# Reading a nanobody interface on an Ig-like protein

The target is an Ig-like domain-containing protein from the Neisseriaceae, and the sequence may represent just one domain of it.

Target sequence: MKKALFLALCGLFAAAAHAGCTESGQQCVHYKNGNVAGEGACSVKKCQTPTGSSLSWKQKNGPAVSVETDAKSGKTLVNKKPGGQVKNGNAASMGLTCYAADANKNEQFCATSY

Starting nanobody (VHH), numbered sequentially along the chain: QVQLQESGGGLVQAGGSLRLSCKASGITVSNYLMTWYRQAPGKERELVALINKGGRTLTVDSVKGRFTISRDNVQNTVYLEMNNLKPEDTAVYYCNAFSESTGAKYWGQGTQVTVSS

Computed backbone of the complex, before any changes:
Amino acid sequence: MKKALFLALCGLFAAAAHAGCTESGQQCVHYKNGNVAGEGACSVKKCQTPTGSSLSWKQKNGPAVSVETDAKSGKTLVNKKPGGQVKNGNAASMGLTCYAADANKNEQFCATSY
Amino acid sequence: QVQLQESGGGLVQAGGSLRLSCKASGITVSNYLMTWYRQAPGKERELVALINKGGRTLTVDSVKGRFTISRDNVQNTVYLEMNNLKPEDTAVYYCNAFSESTGAKYWGQGTQVTVSS
């Protein structure tokens, strides 16, 4: 299907999947032991499918991050390991949502979202 | 009914200035994280600047020193002061309100900024 010019751009980063995916420029922060290990602009990809949801981004000069939640079980994986959203009050006050693996809550991956 | 209404966009030559306004109704802006985003043709929507409930601000590196976000609690309005505008600043600018306590999010309809060389 030929799309309007602006619609074509919205769909271009949805890989091969028909998932409702969007990408946006955000601010991302990587924390280690409560300290900023890295921060900067990031492109956050957010996808929603009948089977689950995902967020992913690449930290500037740092790791790739994936957060995947299964719709049926509610199980969340952070970088393919069991984990989920964690509280970080300073980050939250600046619009950051933070994630960590259950096995390593000292390392947190945070991004602004809309 | 919550509404965010952006205004102040337009056509301006490079080096010029504009001030965008985001007037809110149905919410009090000082109770929200208020953010300006922009989306240029062919590009992803991107964060530009934000102001939190306590008045702290963040401005992304690409516009730091040129753009300033501010809030007027009496007028229930958030501003984006844009100086030394460049062609790459051409985009639709969106206002966003986010409540960290409830998760509520609201978007405005956007205002076009066009910077000619």

The site combines strand residues (Glu23 to Gln27, plus Ser43), a helical patch (Ala92 to Met94) with the adjoining Gly95, and the end of the chain (Thr112 to Tyr114). The nanobody's framework lies against the strand, CDR1 and CDR2 meet the helix, and CDR3 reaches the chain's end. Every structure and outcome here is a computed prediction, and none comes from an experiment.

Each round makes one edit to the running best. Edited residues always belong to the binder.

## The helical patch

Round 1 changes glutamate 100 to serine in CDR3, and predicted affinity is much lower. Glu100 only grazes the target's Ala92 and Ser93, yet the serine variant cannot be placed reliably on the target. Such faint contacts do not explain the loss.

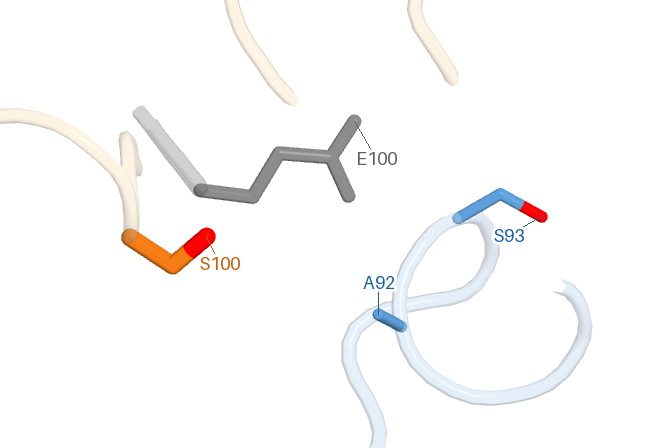
Glutamate 100 to serine, overlaid on the earlier pose, with the old side chain gray, the new one orange and target Ala92 and Ser93 blue. The close-ups each come from a single predicted structure, whose polar contacts are dashed; the description keeps to bonds found in a majority of the models.

Round 2 takes arginine 56 to asparagine in CDR2. Predicted binding is far weaker. Arg56 rests against target Met94, and with asparagine no dependable pose emerges. The shorter side chain may lack the reach to cover the methionine.

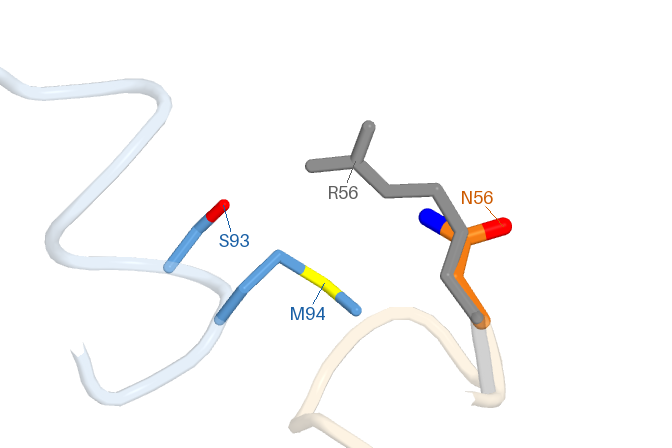
Arginine 56 to asparagine, overlaid on the earlier pose near target Ser93 and Met94.

In round 3, asparagine 52 to valine, also in CDR2, gives much lower predicted affinity. Asn52 hydrogen-bonds to the backbone of target Ser93 and touches Met94. Valine's side chain cannot make that bond, which may be why its placement is uncertain. The starting design remains the running best.

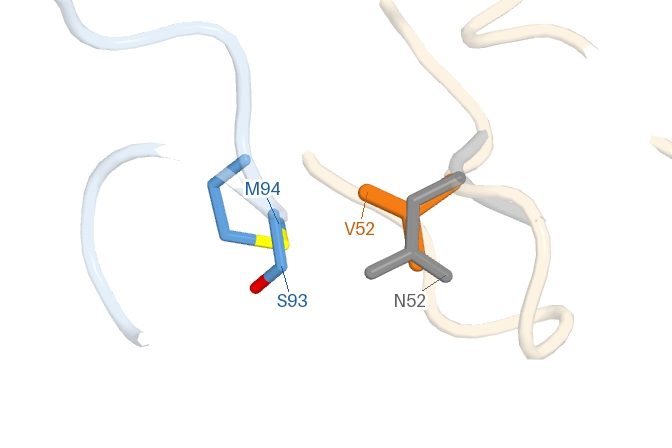
Asparagine 52 to valine, overlaid on the earlier pose near target Ser93 and Met94.

## CDR3 and the end of the target chain

Round 4 changes glycine 103 to aspartate, and predicted affinity is higher. Neither residue keeps a steady contact with the target, so the interface offers no direct explanation. Replacing a flexible glycine might help settle CDR3. Asp103 is carried forward.

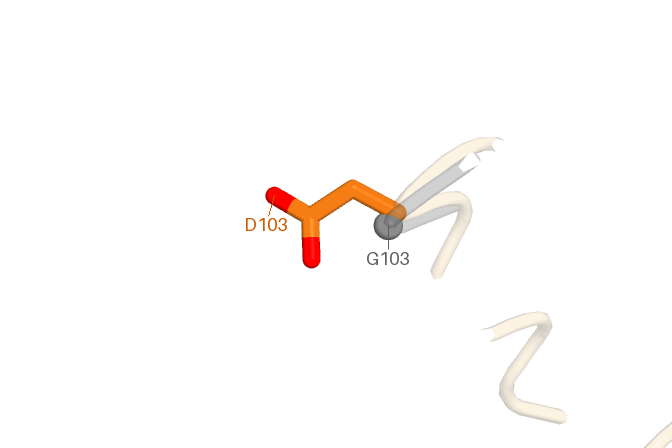
Glycine 103 to aspartate, with the old binder overlaid on the new pose and no target residue near enough to draw.

Round 5 takes phenylalanine 98 to lysine in CDR3. Predicted binding is stronger. Phe98 leans on target Tyr114, whereas Lys98 hydrogen-bonds to the backbone of Ser113. A flexible chain tipped with a hydrogen-bond donor seems to suit this spot better than a ring. Lys98 joins the running best.

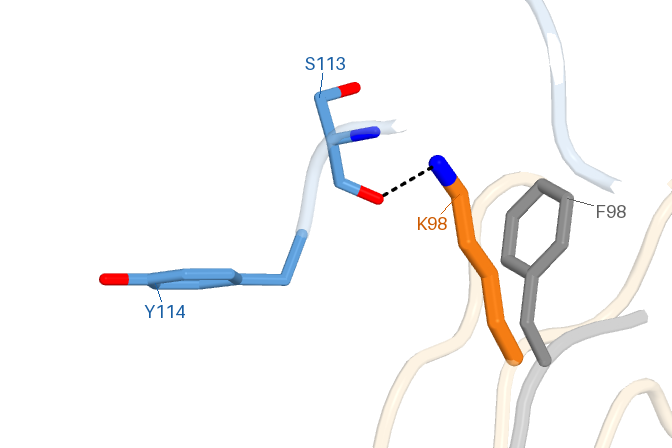
Phenylalanine 98 to lysine, beside target Ser113 and Tyr114.

## Around Ser93 and Met94

With asparagine 52 to aspartate in round 6, predicted binding is much weaker. The variant has no convincing pose, although aspartate has nearly the same shape. Asparagine's amide can donate a hydrogen bond to a backbone carbonyl and a carboxylate cannot, so the link to target Ser93 probably depends on that donor.

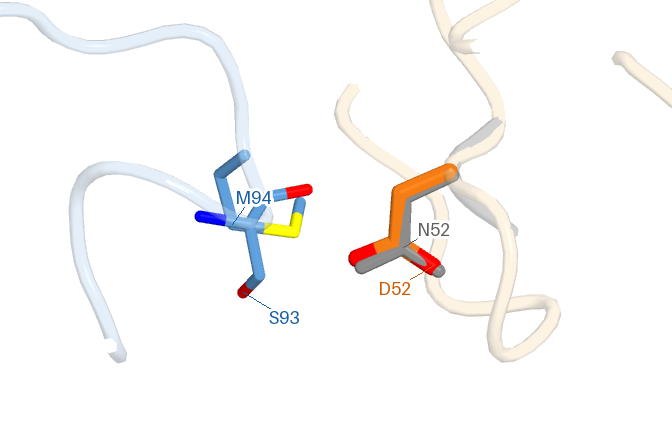
Asparagine 52 to aspartate, overlaid on the earlier pose near target Ser93 and Met94.

Round 7 tries asparagine 52 to glycine, and predicted affinity is lower. Gly52 only brushes target Ser93, losing the hydrogen bond and the contact with Met94. Elsewhere, binder Leu33 meets target Gly95, binder Leu58 meets Met94, and binder Lys105 nears the similarly charged target Lys46. The new packing apparently does not replace the amide.

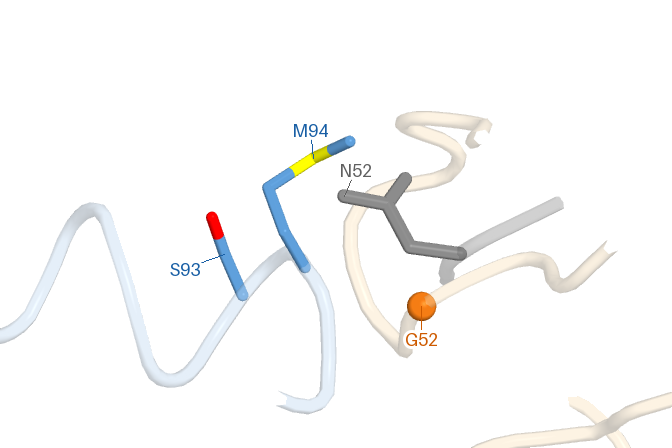
Asparagine 52 to glycine, beside target Ser93 and Met94.

Round 8 changes leucine 33 to aspartate in CDR1. Predicted affinity is far lower. Leu33 lies against target Met94, and the aspartate variant finds no reliable placement. A charge is costly to strip of water, and methionine offers it nothing in return.

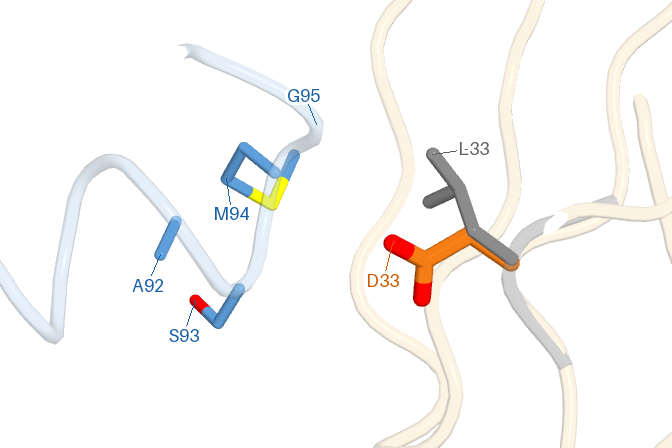
Leucine 33 to aspartate, overlaid on the earlier pose near target Ala92 to Gly95.

## Ser113 and the helix's surroundings

In round 9, lysine 98 to methionine makes predicted binding much weaker. Methionine is similarly long and flexible, but lacks the amino group that bonds to the backbone of target Ser113. Its pose is uncertain, suggesting that length alone is not enough.

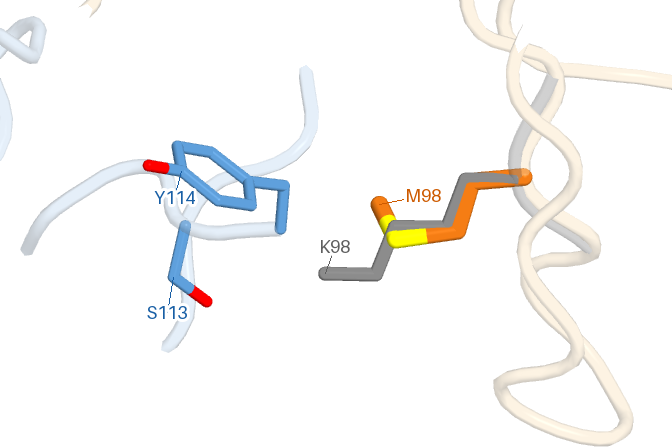
Lysine 98 to methionine, overlaid on the earlier pose near target Ser113 and Tyr114.

Round 10 takes arginine 56 to tyrosine, and predicted affinity is much lower. In the running best, Arg56 hydrogen-bonds to target Asn90 as well as touching Met94. Tyr56 keeps only the Met94 contact, and the binder shifts. Binder Asn52 loses Met94, and binder Lys98 loses its bond to the Ser113 backbone. One edit can thus disturb another loop's contacts.

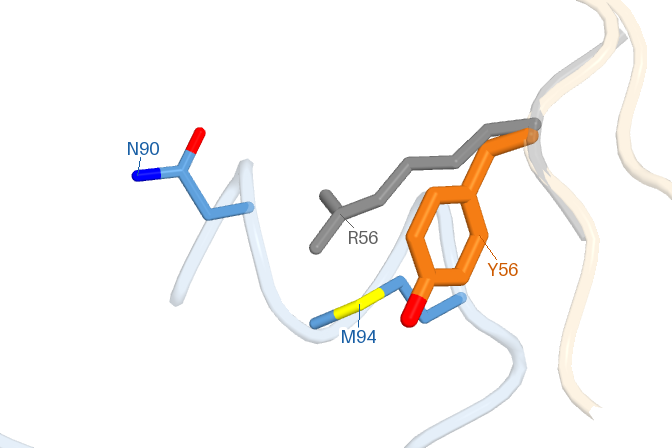
Arginine 56 to tyrosine, beside target Asn90 and Met94.

Round 11, arginine 56 to tryptophan, gives far weaker predicted binding. No trustworthy pose replaces the one in which arginine touches target Asn90 and Met94. Taken with asparagine and tyrosine, this suggests that the position needs arginine's combination of reach, flexibility and a polar tip.

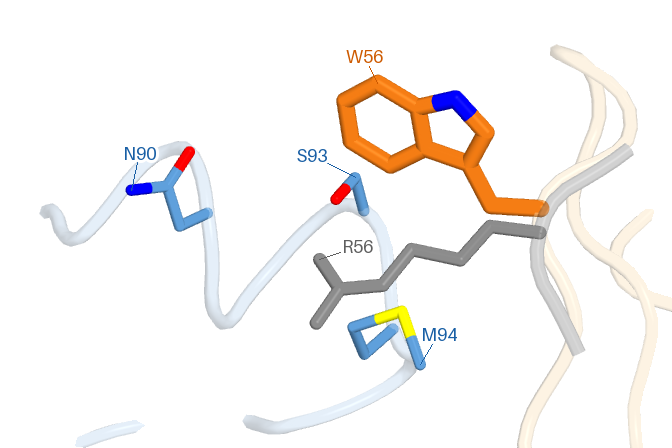
Arginine 56 to tryptophan, near target Asn90, Ser93 and Met94.

Round 12 changes glutamate 100 to proline. Predicted affinity is about the same, and the running best keeps Glu100. Proline gives up the faint touch on target Ala92 and Ser93, so neither that contact nor the charge looks essential. Loop shape might explain why serine fares differently, but the contacts do not say.

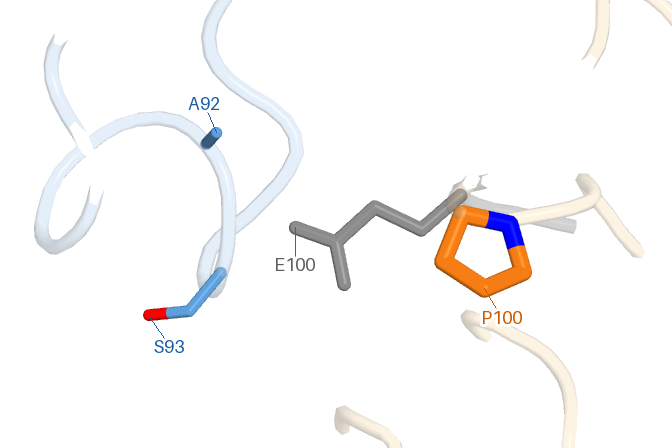
Glutamate 100 to proline, near target Ala92 and Ser93.

In round 13, leucine 50 to glutamate in CDR2 leaves predicted binding much weaker. Leu50 is another nonpolar neighbor of target Met94, and the glutamate variant cannot be positioned with confidence. As at position 33, burying a carboxylate is a plausible cause.

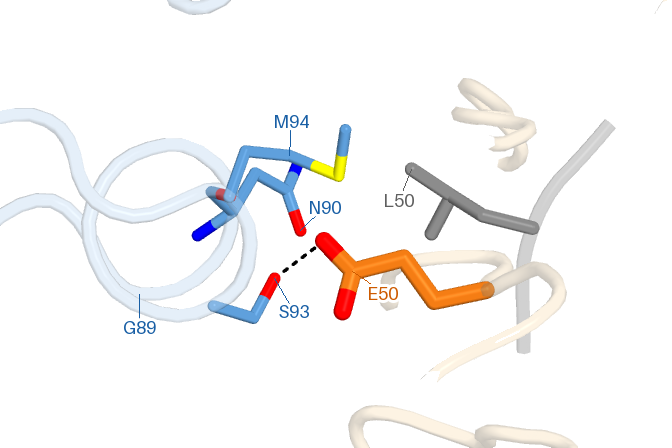
Leucine 50 to glutamate, near target Gly89, Asn90, Ser93 and Met94.

Round 14 tries asparagine 52 to threonine, and predicted affinity is lower. Thr52 touches target Met94 but makes no bond to Ser93, perhaps because its hydroxyl sits too close to its own backbone. Binder Arg56 loses Met94, binder Val60 gains target Gln27, and binder Lys105 again approaches target Lys46. All the replacements tried at 52 point to the value of the amide.

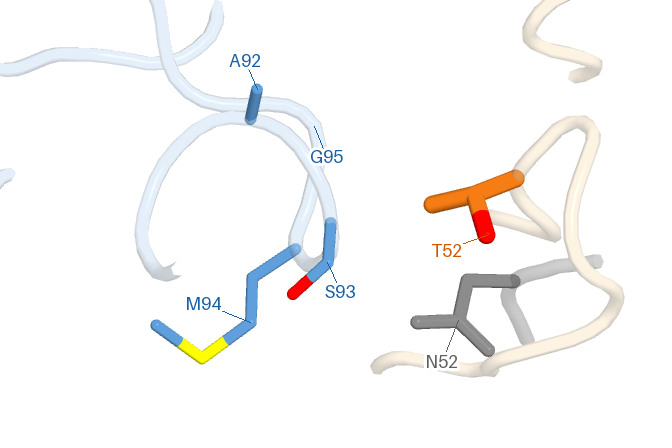
Asparagine 52 to threonine, near target Ala92 to Gly95.

## Tyr114, Met94 and Ser113

Round 15 changes lysine 105 to proline in CDR3. Predicted binding is stronger. Lys105 touches target Tyr114 and hydrogen-bonds to its backbone, while Pro105 keeps only the packing. Proline may sit well against the aromatic ring, stiffen the loop, or help by removing a positive charge in the vicinity of target Lys46. Pro105 is carried forward.

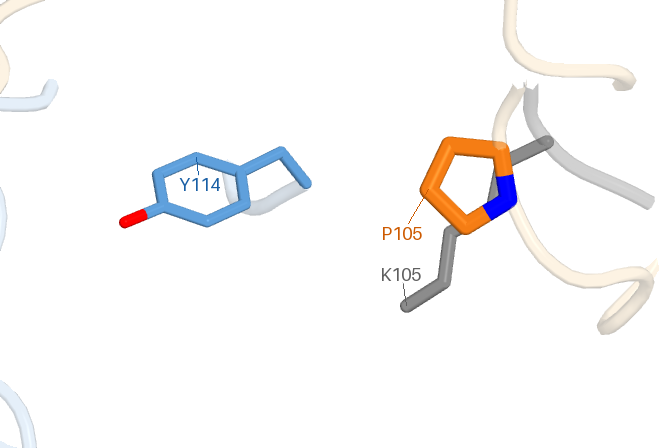
Lysine 105 to proline, beside target Tyr114.

With leucine 33 to tyrosine in round 16, predicted affinity is far lower. Tyr33 hydrogen-bonds to the backbone of target Ala92 and touches Gly95, and binder Lys98 gains contact with Tyr114. However, leucine's contact with Met94 is gone. Together with the aspartate result, this suggests that a nonpolar fit to Met94 matters more than an added hydrogen bond.

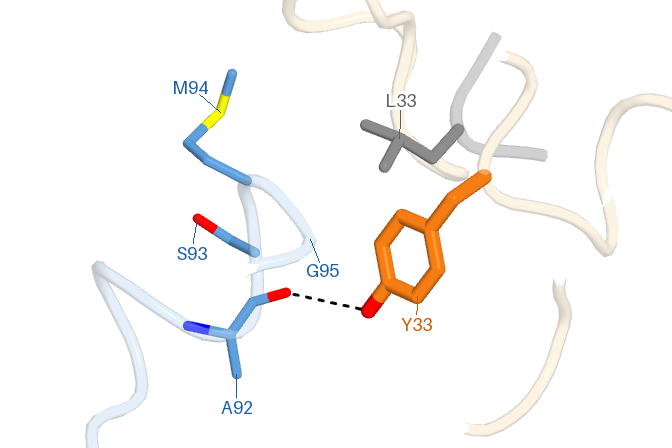
Leucine 33 to tyrosine, near target Ala92 to Gly95.

Round 17 takes lysine 98 to tyrosine, and predicted binding is much weaker. Lys98 now bonds to both the backbone and side chain of target Ser113, whereas the tyrosine variant has no dependable pose. Its hydroxyl can donate a bond, but the rigid ring may misplace it. The contacts do not explain why the earlier phenylalanine does allow a pose.

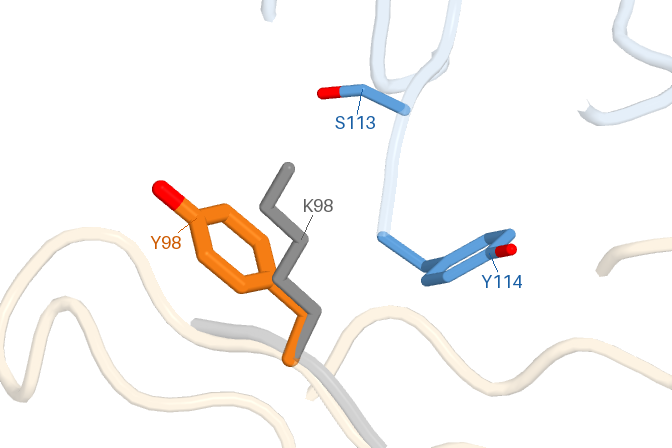
Lysine 98 to tyrosine, overlaid on the earlier pose near target Ser113 and Tyr114.

## The whole interface

The best design overall carries glycine 103 to aspartate, phenylalanine 98 to lysine and lysine 105 to proline, all in CDR3. Its predicted affinity is far higher than the starting design's, and its interface is modelled with confidence.

Final sequence: QVQLQESGGGLVQAGGSLRLSCKASGITVSNYLMTWYRQAPGKERELVALINKGGRTLTVDSVKGRFTISRDNVQNTVYLEMNNLKPEDTAVYYCNAKSESTDAPYWGQGTQVTVSS

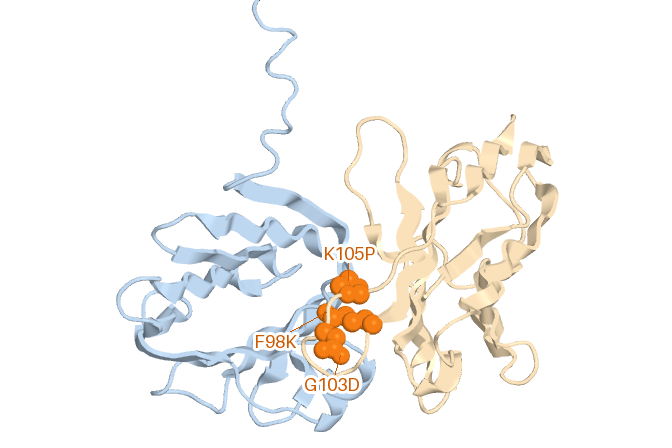
The final complex, with the target pale blue, the binder pale orange and the side chains that differ from the start as orange spheres.

## What this target wants

At the helix, the predictions favor nonpolar cover for target Met94, supplied by binder Leu33 and probably Leu50, although the latter is not a clear contact in the final model. They also favor the amide of binder Asn52 for the Ser93 backbone, and a long, flexible arginine at 56.

At the chain's end, they favor lysine at binder position 98 to bond with target Ser113, and proline at 105 against Tyr114. Aspartate is preferred to glycine at 103 without steady contact, and position 100 accepts glutamate or proline.

The framework's contacts persist but are never tested by an edit. Binder Arg45 and Leu47 form backbone hydrogen bonds with target Gly25, binder Tyr37 bonds to Gln26, binder Glu44 bonds to Ser43, and binder Tyr37 and Trp107 both touch Tyr114.

The predictions argue against acidic side chains at binder positions 33, 50 and 52, aromatic rings at 33, 56 and 98, serine at 100, and giving up the hydrogen-bond donors at 52 and 98.